The target is a cyclic nucleotide-binding domain-containing protein from Pseudomonadota, possibly a single domain of a longer chain. The site spans several strands, their neighbouring loops and a helical stretch near the C-terminus.

Target sequence: MDLSKEGKMNELDAIQASLASFTKRLDEVSNDRFNELRKCSFFDPIPSEWLKPVAEHSQIRTFSAGDRLTEEGDDMDAFYVILFGTATVYYSKKVVGTIRSGECIGEGMFFANENISRSATVIADGQLISAEIRKSGIDMLSGEAKAYMDKALLLALFKKLQGANRKIEELLR

The binder is a nanobody, numbered sequentially along its chain rather than by an antibody scheme.

Starting design: QVQLQESGGGLVQAGGSLRLSCAASGSISSEYLMTWYRQAPGKQREWVATMYSEGRKDYASSVEGRFTLSRDNAKNTVYLQMNSLKPEDTAVYYCNLKQDLGSYWGQGTQVTVSS

Here is the predicted structure of the unmutated complex.
């Protein structure tokens, strides 16, 4: 095949068009992930410019009733935020609570080398959508994005603590 | 193992009240969740309210303030008192028990709220 200058230009144009189409599809998927995270209250503390890299390092997961998000004894290498639906939490086969939209699972990932938390068995109650963020994805974030992610986690844990305190007060009445 | 029976559904005018019952029989764990769901025709099943074995109660925002959970431990029965009913509350109401990694469903009771 003689690659004349006009033939080489046509081949380059086709490669550039294919790259542009591929890049557009990647942008659309990334924007869809960003939009799903932006709707979720867990991520409210994160400004949009720093939520974009979080979304780029996350994966949307879907679950059906009875699906296990995590199992007791699993490695703590992923963090999940519930975008839609509910799940039930078990330790040693006993129910200990529920997790709903805007709440997180696997925060022990942030404390794995402290040996102070353990995986639970978490089972979807029905249709459930989560954002999965692996430890490797967190490690790829810039210092600013990671700081905002830490703030979001801290506020979520504080809300869990406040909820637990209110329920203790109800039981003591 | 565990069987659930809902009752108390029916037809009621908007603004009215109904009380649903979910009676559980069989081997009931000391740690469980008893949950009400509802499903309108063509819609996905929707969480309504949850009673925890230790007495905690959680409600969906759409029913909070109007619906109230209670229970009779001697009868292994959970009640859902539904007040200020709206046409949007029309659905089949299901109770669900979760215990020991298991999930058990009743057959449902129809609630119809006319305008």
């Amino acid at each position: 095949m003689d690659l004349s200058k006009e033939g080489k230009m046509n081949e380059l144009d086709a490669i550039q068009a294919s790259l542009a189409s591929f890049t557009k599809r990647l942008d659309e998927v990334s924007n869809d992930r960003f939009n799903e995270l932006r709707k979720c209250s867990f991520f409210d503390p994160i400004p949009s410019e720093w939520l974009k890299p979080v979304a780029e390092h996350s994966q949307i997961r879907t679950f059906s009733a009875g699906d296990r998000l995590t199992e007791e004894g699993d490695d703590m290498d992923a963090f999940y935020v519930i975008l839609f639906g509910t799940a039930t939490v078990y330790y040693s086969k006993k129910v200990v609570g529920t997790i709903r939209s805007g709440e997180c699972i696997g925060e022990g990932m942030f404390f794995a080398n402290e040996n102070i938390s353990r995986s639970a068995t978490v089972i979807a109650d029905g249709q459930l959508i989560s954002a999965e963020i692996r430890k490797s994805g967190i490690d790829m974030l810039s210092g600013e994005a990671k700081a905002y992610m830490d703030k979001a986690l801290l506020l979520a844990l504080f809300k869990k603590l406040q909820g637990a305190n209110r329920k203790i007060e109800e039981l003591l009445r | 193992q565990v069987q659930l029976q809902e009752s108390g559904g029916g037809l009621v005018q908007a603004g009215g009240s109904l009380r649903l019952s979910c009676a559980a029989s069989g081997s009931i764990s000391s740690e469980y969740l008893m949950t009400w769901y509802r499903q309108a025709p063509g819609k996905q099943r929707e969480w309504v309210a949850t009673m925890y074995s230790e007495g905690r109660k959680d409600y969906a925002s759409s029913v909070e303030g109007r619906f109230t959970l209670s229970r009779d431990n001697a009868k292994n029965t959970v009640y859902l008192q539904m007040n200020s009913l709206k046409p949007e509350d029309t659905a089949v109401y299901y109770c669900n028990l979760k215990q020991d990694l298991g999930s058990y469903w009743g057959q449902g009771t129809q609630v119809t709220v006319s305008s």

All structures and outcomes here are computed predictions, untested by experiment. Every swap is made in the binder, on the best design so far, and is judged against that design.

The first design has glutamate in place of Asp58 in CDR2 and tyrosine in place of Leu101 in CDR3, and the result is a predicted gain. Glu58 keeps the salt bridge to target Arg100. Tyr101 lies against target Tyr90, Lys93, Thr121 and Ile123, as leucine did, and adds a hydrogen bond to the Lys93 backbone. Binder Asp100 loses its salt bridge to target Lys94. The new hydrogen bond may help, but neither swap can be credited alone. Both carry forward.

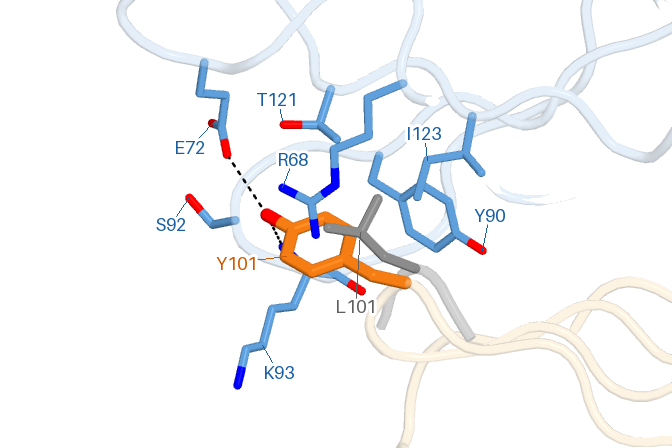
Tyrosine (orange) in place of Leu101 (gray), with the old binder laid onto the new pose and target residues including Tyr90, Lys93, Thr121 and Ile123 in blue. The close-ups each come from a single predicted structure, whose polar contacts are dashed; only those that persist from model to model count as bonds in the text.

Glutamate in place of Asp100, in CDR3, is expected to reduce affinity sharply. Asp100 forms a backbone-to-backbone hydrogen bond with target Lys93, whereas the variant cannot be placed reliably on the target. Glutamate has the same backbone and charge, so that contact does not explain the loss. Asp100 stays.

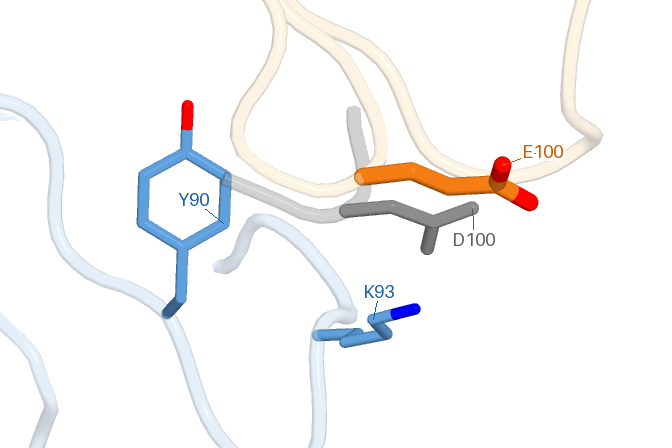
Glutamate in place of Asp100, with target Tyr90 and Lys93.

With valine in place of Tyr101, the design is expected to be a weaker binder. Valine still meets target Tyr90 and Lys93 but gives up Thr121, Ile123 and the hydrogen bond, and binder Tyr52 loses contact with target Gly97. The small, branched side chain seems too short to span this patch, and tyrosine is kept.

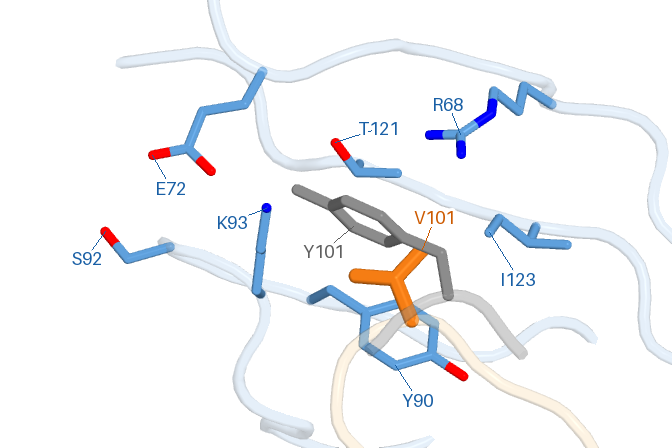
Valine in place of Tyr101, with target Tyr90, Lys93, Thr121 and Ile123.

Methionine in place of Tyr32 in CDR1, together with glutamine in place of Tyr101, gives a large predicted loss. Tyr32 only grazes target Val95, while Tyr101 covers a broad patch, and without them no dependable binding arrangement emerges. Polar, flexible glutamine may be a poor substitute for the ring, though the methionine could also be responsible. Both swaps are dropped.

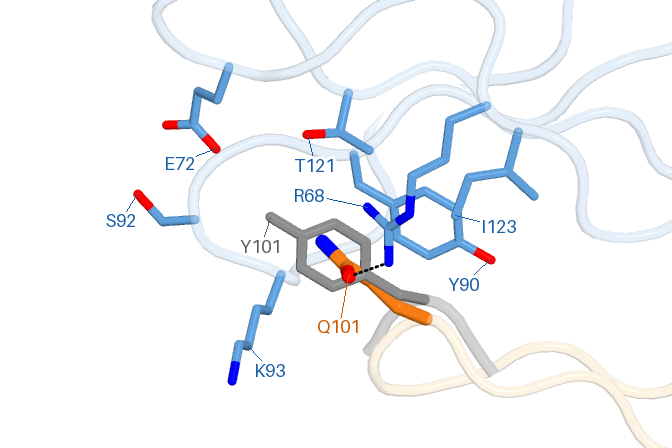
Glutamine in place of Tyr101, with target Tyr90, Lys93, Thr121 and Ile123.

Aspartate in place of Gly102, in CDR3, leaves predicted binding essentially unchanged. Either residue just brushes target Tyr90, which suggests that the added charge sits outside the main interface. Binder Leu33 picks up a contact with target Thr88, to no evident benefit. Glycine remains.

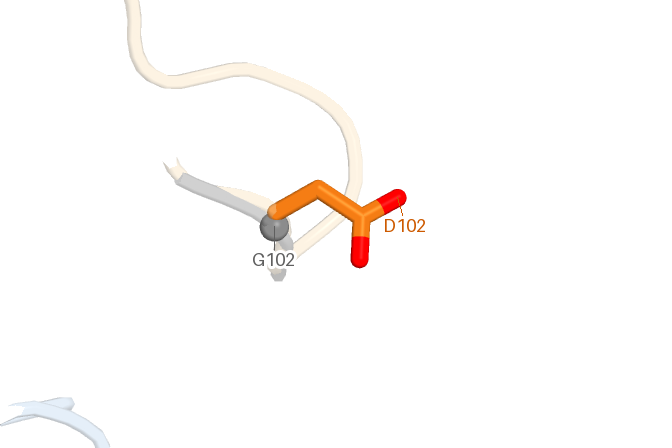
Aspartate in place of Gly102, with no target residue close enough to be drawn.

The next design has isoleucine in place of Leu33 in CDR1 and glutamate in place of Arg56 in CDR2, a pair predicted to weaken binding greatly. Leu33 rests on target Val95, and Arg56 lies against the like-charged target Lys167. An acid might seem a natural partner for that lysine, yet the variant has no trustworthy placement. Repulsion from nearby target Glu170 or a poor fit of isoleucine's branch could be the cause. Neither swap is kept.

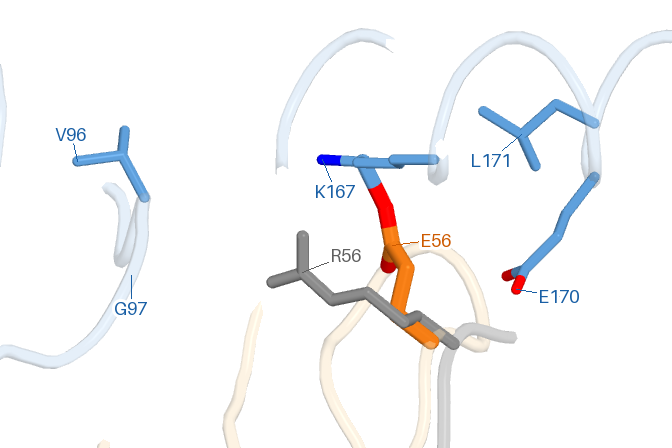
Glutamate in place of Arg56, with target Val96, Lys167, Glu170 and Leu171.

Asparagine in place of Glu31, in CDR1, is expected to enhance affinity. Glutamate leans on target Lys94 without forming a salt bridge. Asparagine keeps that contact and adds a hydrogen bond to the backbone of target Val95, so a short, neutral amide appears to suit this strand. This becomes the best design so far.

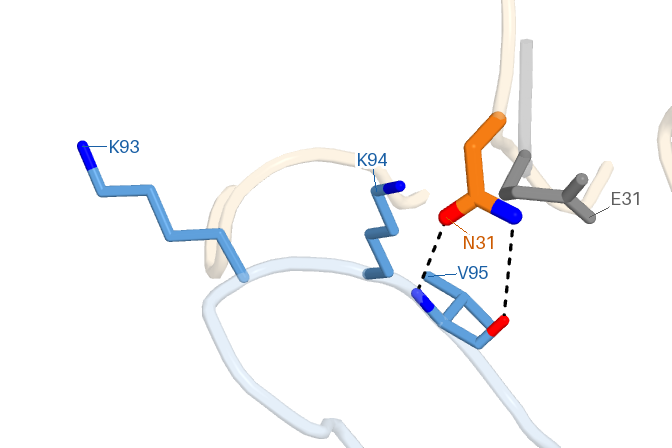
Asparagine in place of Glu31, with target Lys93, Lys94 and Val95.

Tyrosine in place of Arg56 is predicted to strengthen binding. Arginine touches target Lys167 and hydrogen-bonds to the Val96 backbone, whereas tyrosine lies across both Lys167 and Glu170 on the target helix. Target Lys167 gains a salt bridge with binder Glu54 and a contact with binder Tyr52, and binder Leu33 reaches target Gly97. Two hydrogen bonds go elsewhere, from binder Tyr52 to the target Thr98 backbone and from the binder Lys57 backbone to target Lys167. A neutral ring plausibly covers the helix while leaving its lysine free to pair with Glu54. Tyr56 carries forward.

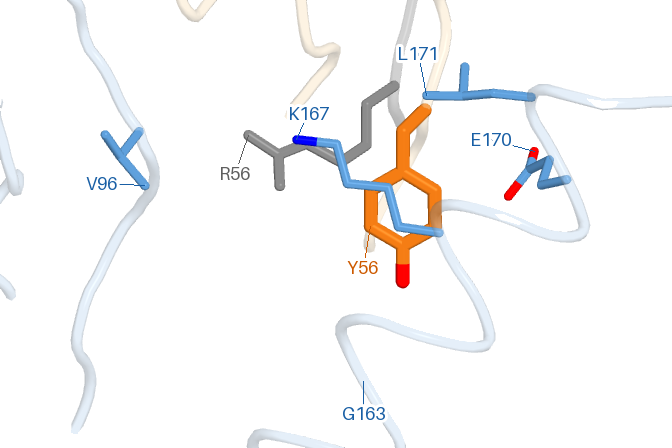
Tyrosine in place of Arg56, with target Val96, Gly163, Lys167, Glu170 and Leu171.

Leucine in place of Lys98, in CDR3, brings a large predicted loss. The lysine sits against target Thr88 and Asp125 and forms a salt bridge with the latter. Leucine cannot pair with an acid, and the modelled complex becomes unreliable, suggesting that this charge pair anchors the loop. Lys98 stays.

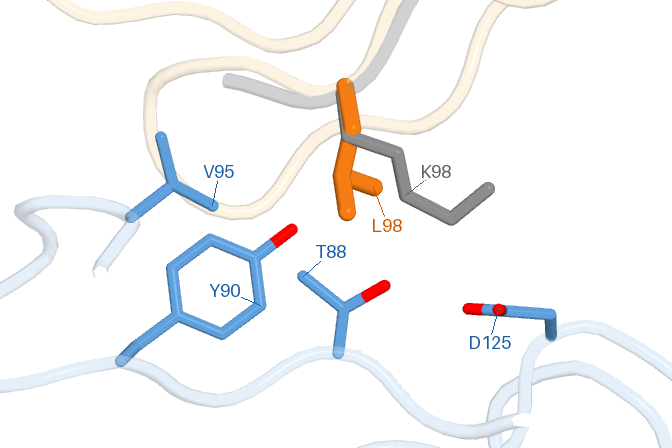
Leucine in place of Lys98, with the variant laid onto the earlier design's pose beside target Thr88, Tyr90, Val95 and Asp125.

Threonine in place of Asp100 is expected to reduce affinity. At this stage both residues only skim target Tyr90 and Lys93. Farther away, binder Tyr37 gains a hydrogen bond to target Asp125, while binder Glu54 loses its salt bridge to target Lys167. Local contacts explain little, but since glutamate also fares poorly, aspartate may help shape CDR3. It is retained.

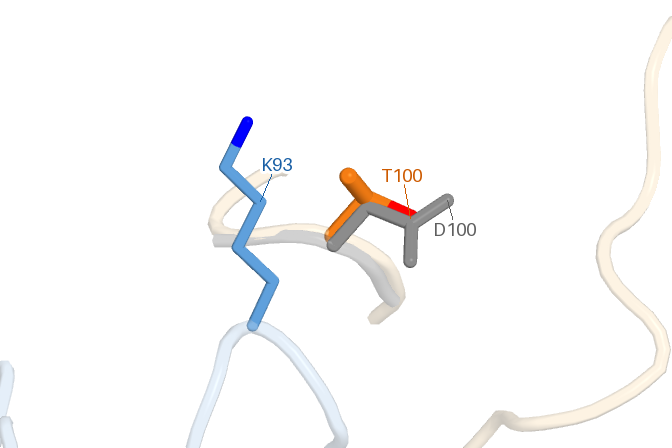
Threonine in place of Asp100, with target Lys93.

A design with aspartate in place of Gly55 and tyrosine in place of Glu58, both in CDR2, is expected to be a much weaker binder. Gly55 sits at the fringe of target Glu170 and Leu171, and Glu58 pairs with target Arg100. Neither replacement holds a consistent contact. Binder Leu33, Gln44 and Trp47 also lose touch with target Gly97, Phe84 and Arg100, respectively. The missing salt bridge, an acid near Glu170 or the loss of glycine's flexibility could each contribute. Both swaps are discarded.

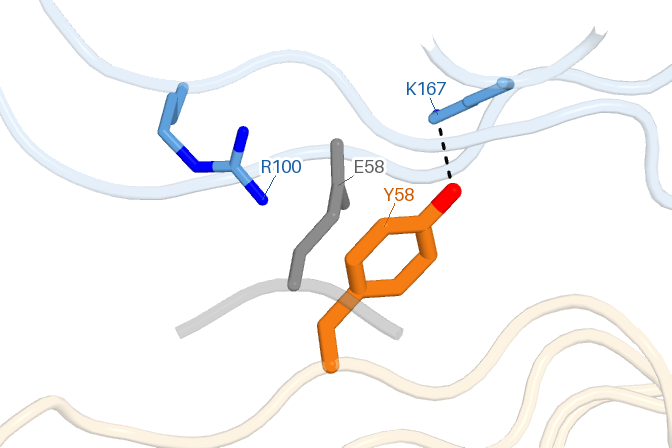
Tyrosine in place of Glu58, with target Arg100 and Lys167.

Leucine in place of Asn31 makes no appreciable difference to predicted affinity. It keeps the contact with target Lys94 but lacks the hydrogen bond to Val95. That bond therefore looks dispensable, and the advantage over the original glutamate may come from removing the charge. Asn31 remains.

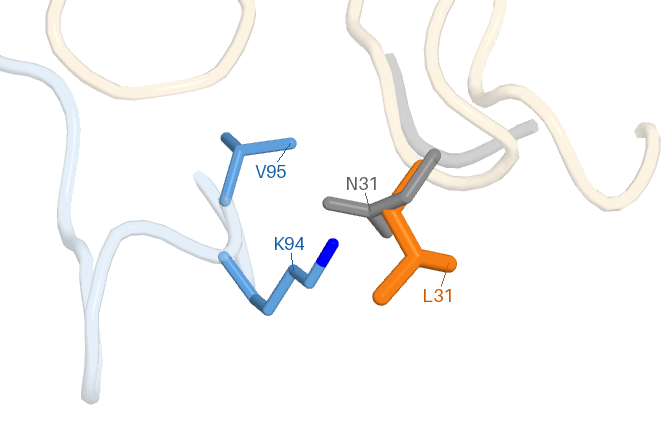
Leucine in place of Asn31, with target Lys94 and Val95.

Arginine in place of Tyr52 and aspartate in place of Lys57, both in CDR2, are predicted to weaken binding. Position 52 trades ring contacts with target Gly97 and Lys167 for a hydrogen bond to the Val96 backbone, and position 57 loses its faint contact with target Glu170. The binder's Glu54 also parts from target Lys167, its Tyr56 from Glu170 and its Gln44 from Phe84. Either new charge could unsettle the loop's fit against the helix, and neither is kept.

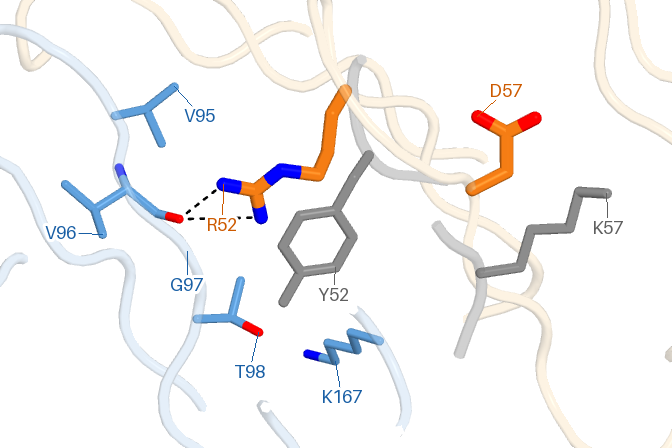
Arginine in place of Tyr52 and aspartate in place of Lys57, with target Val96, Gly97, Thr98 and Lys167.

Lysine in place of Tyr101 yields a predicted loss. It reaches target Tyr90, Lys93, Thr121 and Ile123 as tyrosine does, but loses the hydrogen bond and brings a positive charge close to target Arg68. Length alone seems insufficient here, so tyrosine stays.

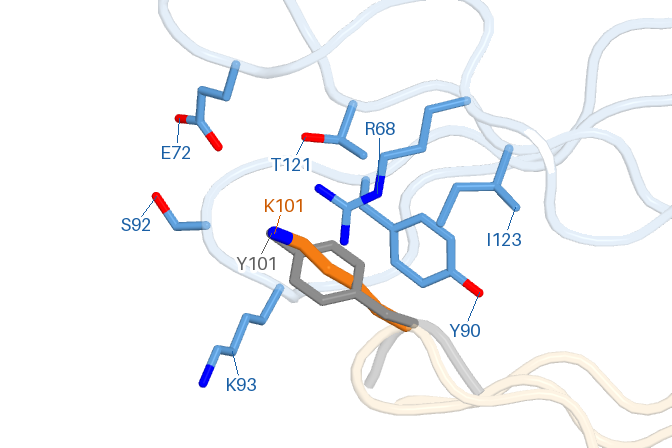
Lysine in place of Tyr101, with target Arg68, Tyr90, Lys93, Thr121 and Ile123.

Aspartate in place of Tyr32, combined with phenylalanine in place of Tyr56, is expected to reduce affinity severely. Tyr32 has only its glancing contact with target Val95, Tyr56 covers target Lys167 and Glu170, and the variant finds no credible fit. The Tyr56 hydroxyl may matter, or Tyr32 may support CDR1, since both designs that replace it do badly. The paired swaps leave this unresolved and are dropped.

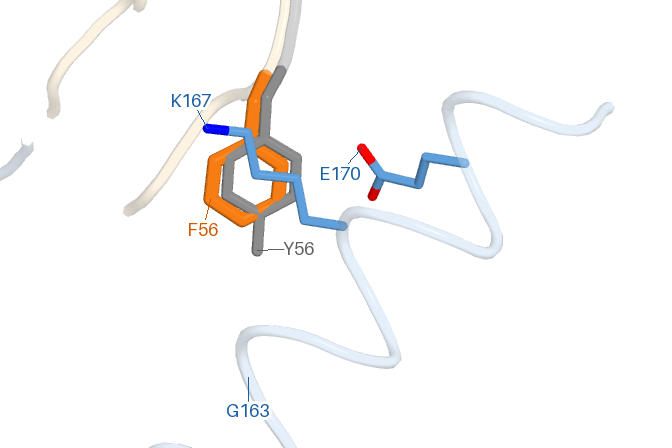
Phenylalanine in place of Tyr56, with target Gly163, Lys167 and Glu170.

The best design overall carries Asn31, Tyr56, Glu58 and Tyr101. It is expected to be a much stronger binder than the start, although confidence in its modelled interface is only moderate.

Final design: QVQLQESGGGLVQAGGSLRLSCAASGSISSNYLMTWYRQAPGKQREWVATMYSEGYKEYASSVEGRFTLSRDNAKNTVYLQMNSLKPEDTAVYYCNLKQDYGSYWGQGTQVTVSS

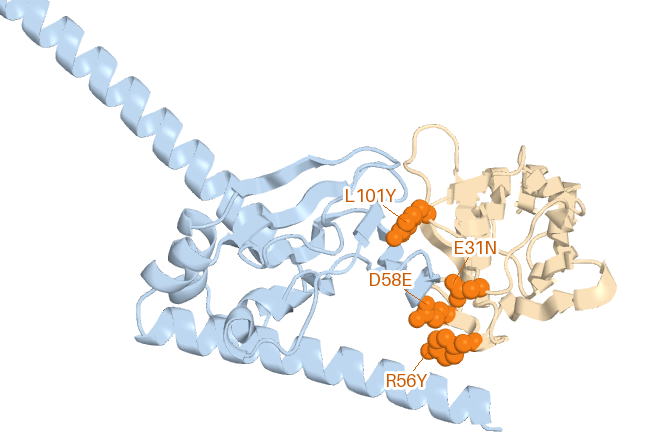
The final complex, with the target in pale blue, the binder in pale orange and the side chains that differ from the start as orange spheres.

For this target, the predictions favor tyrosine at binder position 101, where a large, uncharged side chain spans target Tyr90, Lys93, Thr121 and Ile123. They favor lysine at 98 opposite target Asp125, tyrosine at 56 over target Lys167 and Glu170, and a neutral residue at 31 beside target Lys94. The interface also draws on binder Glu54 and Glu58, paired with target Lys167 and Arg100, and on binder Leu33, Gln44, Trp47 and Tyr52, though none of these is tested alone. The predictions disfavor a short or positive side chain at 101, leucine at 98, and glutamate or threonine in place of Asp100. Replacing Tyr32 or adding acids at 55 to 57 also calls for caution, on the weaker evidence of paired swaps.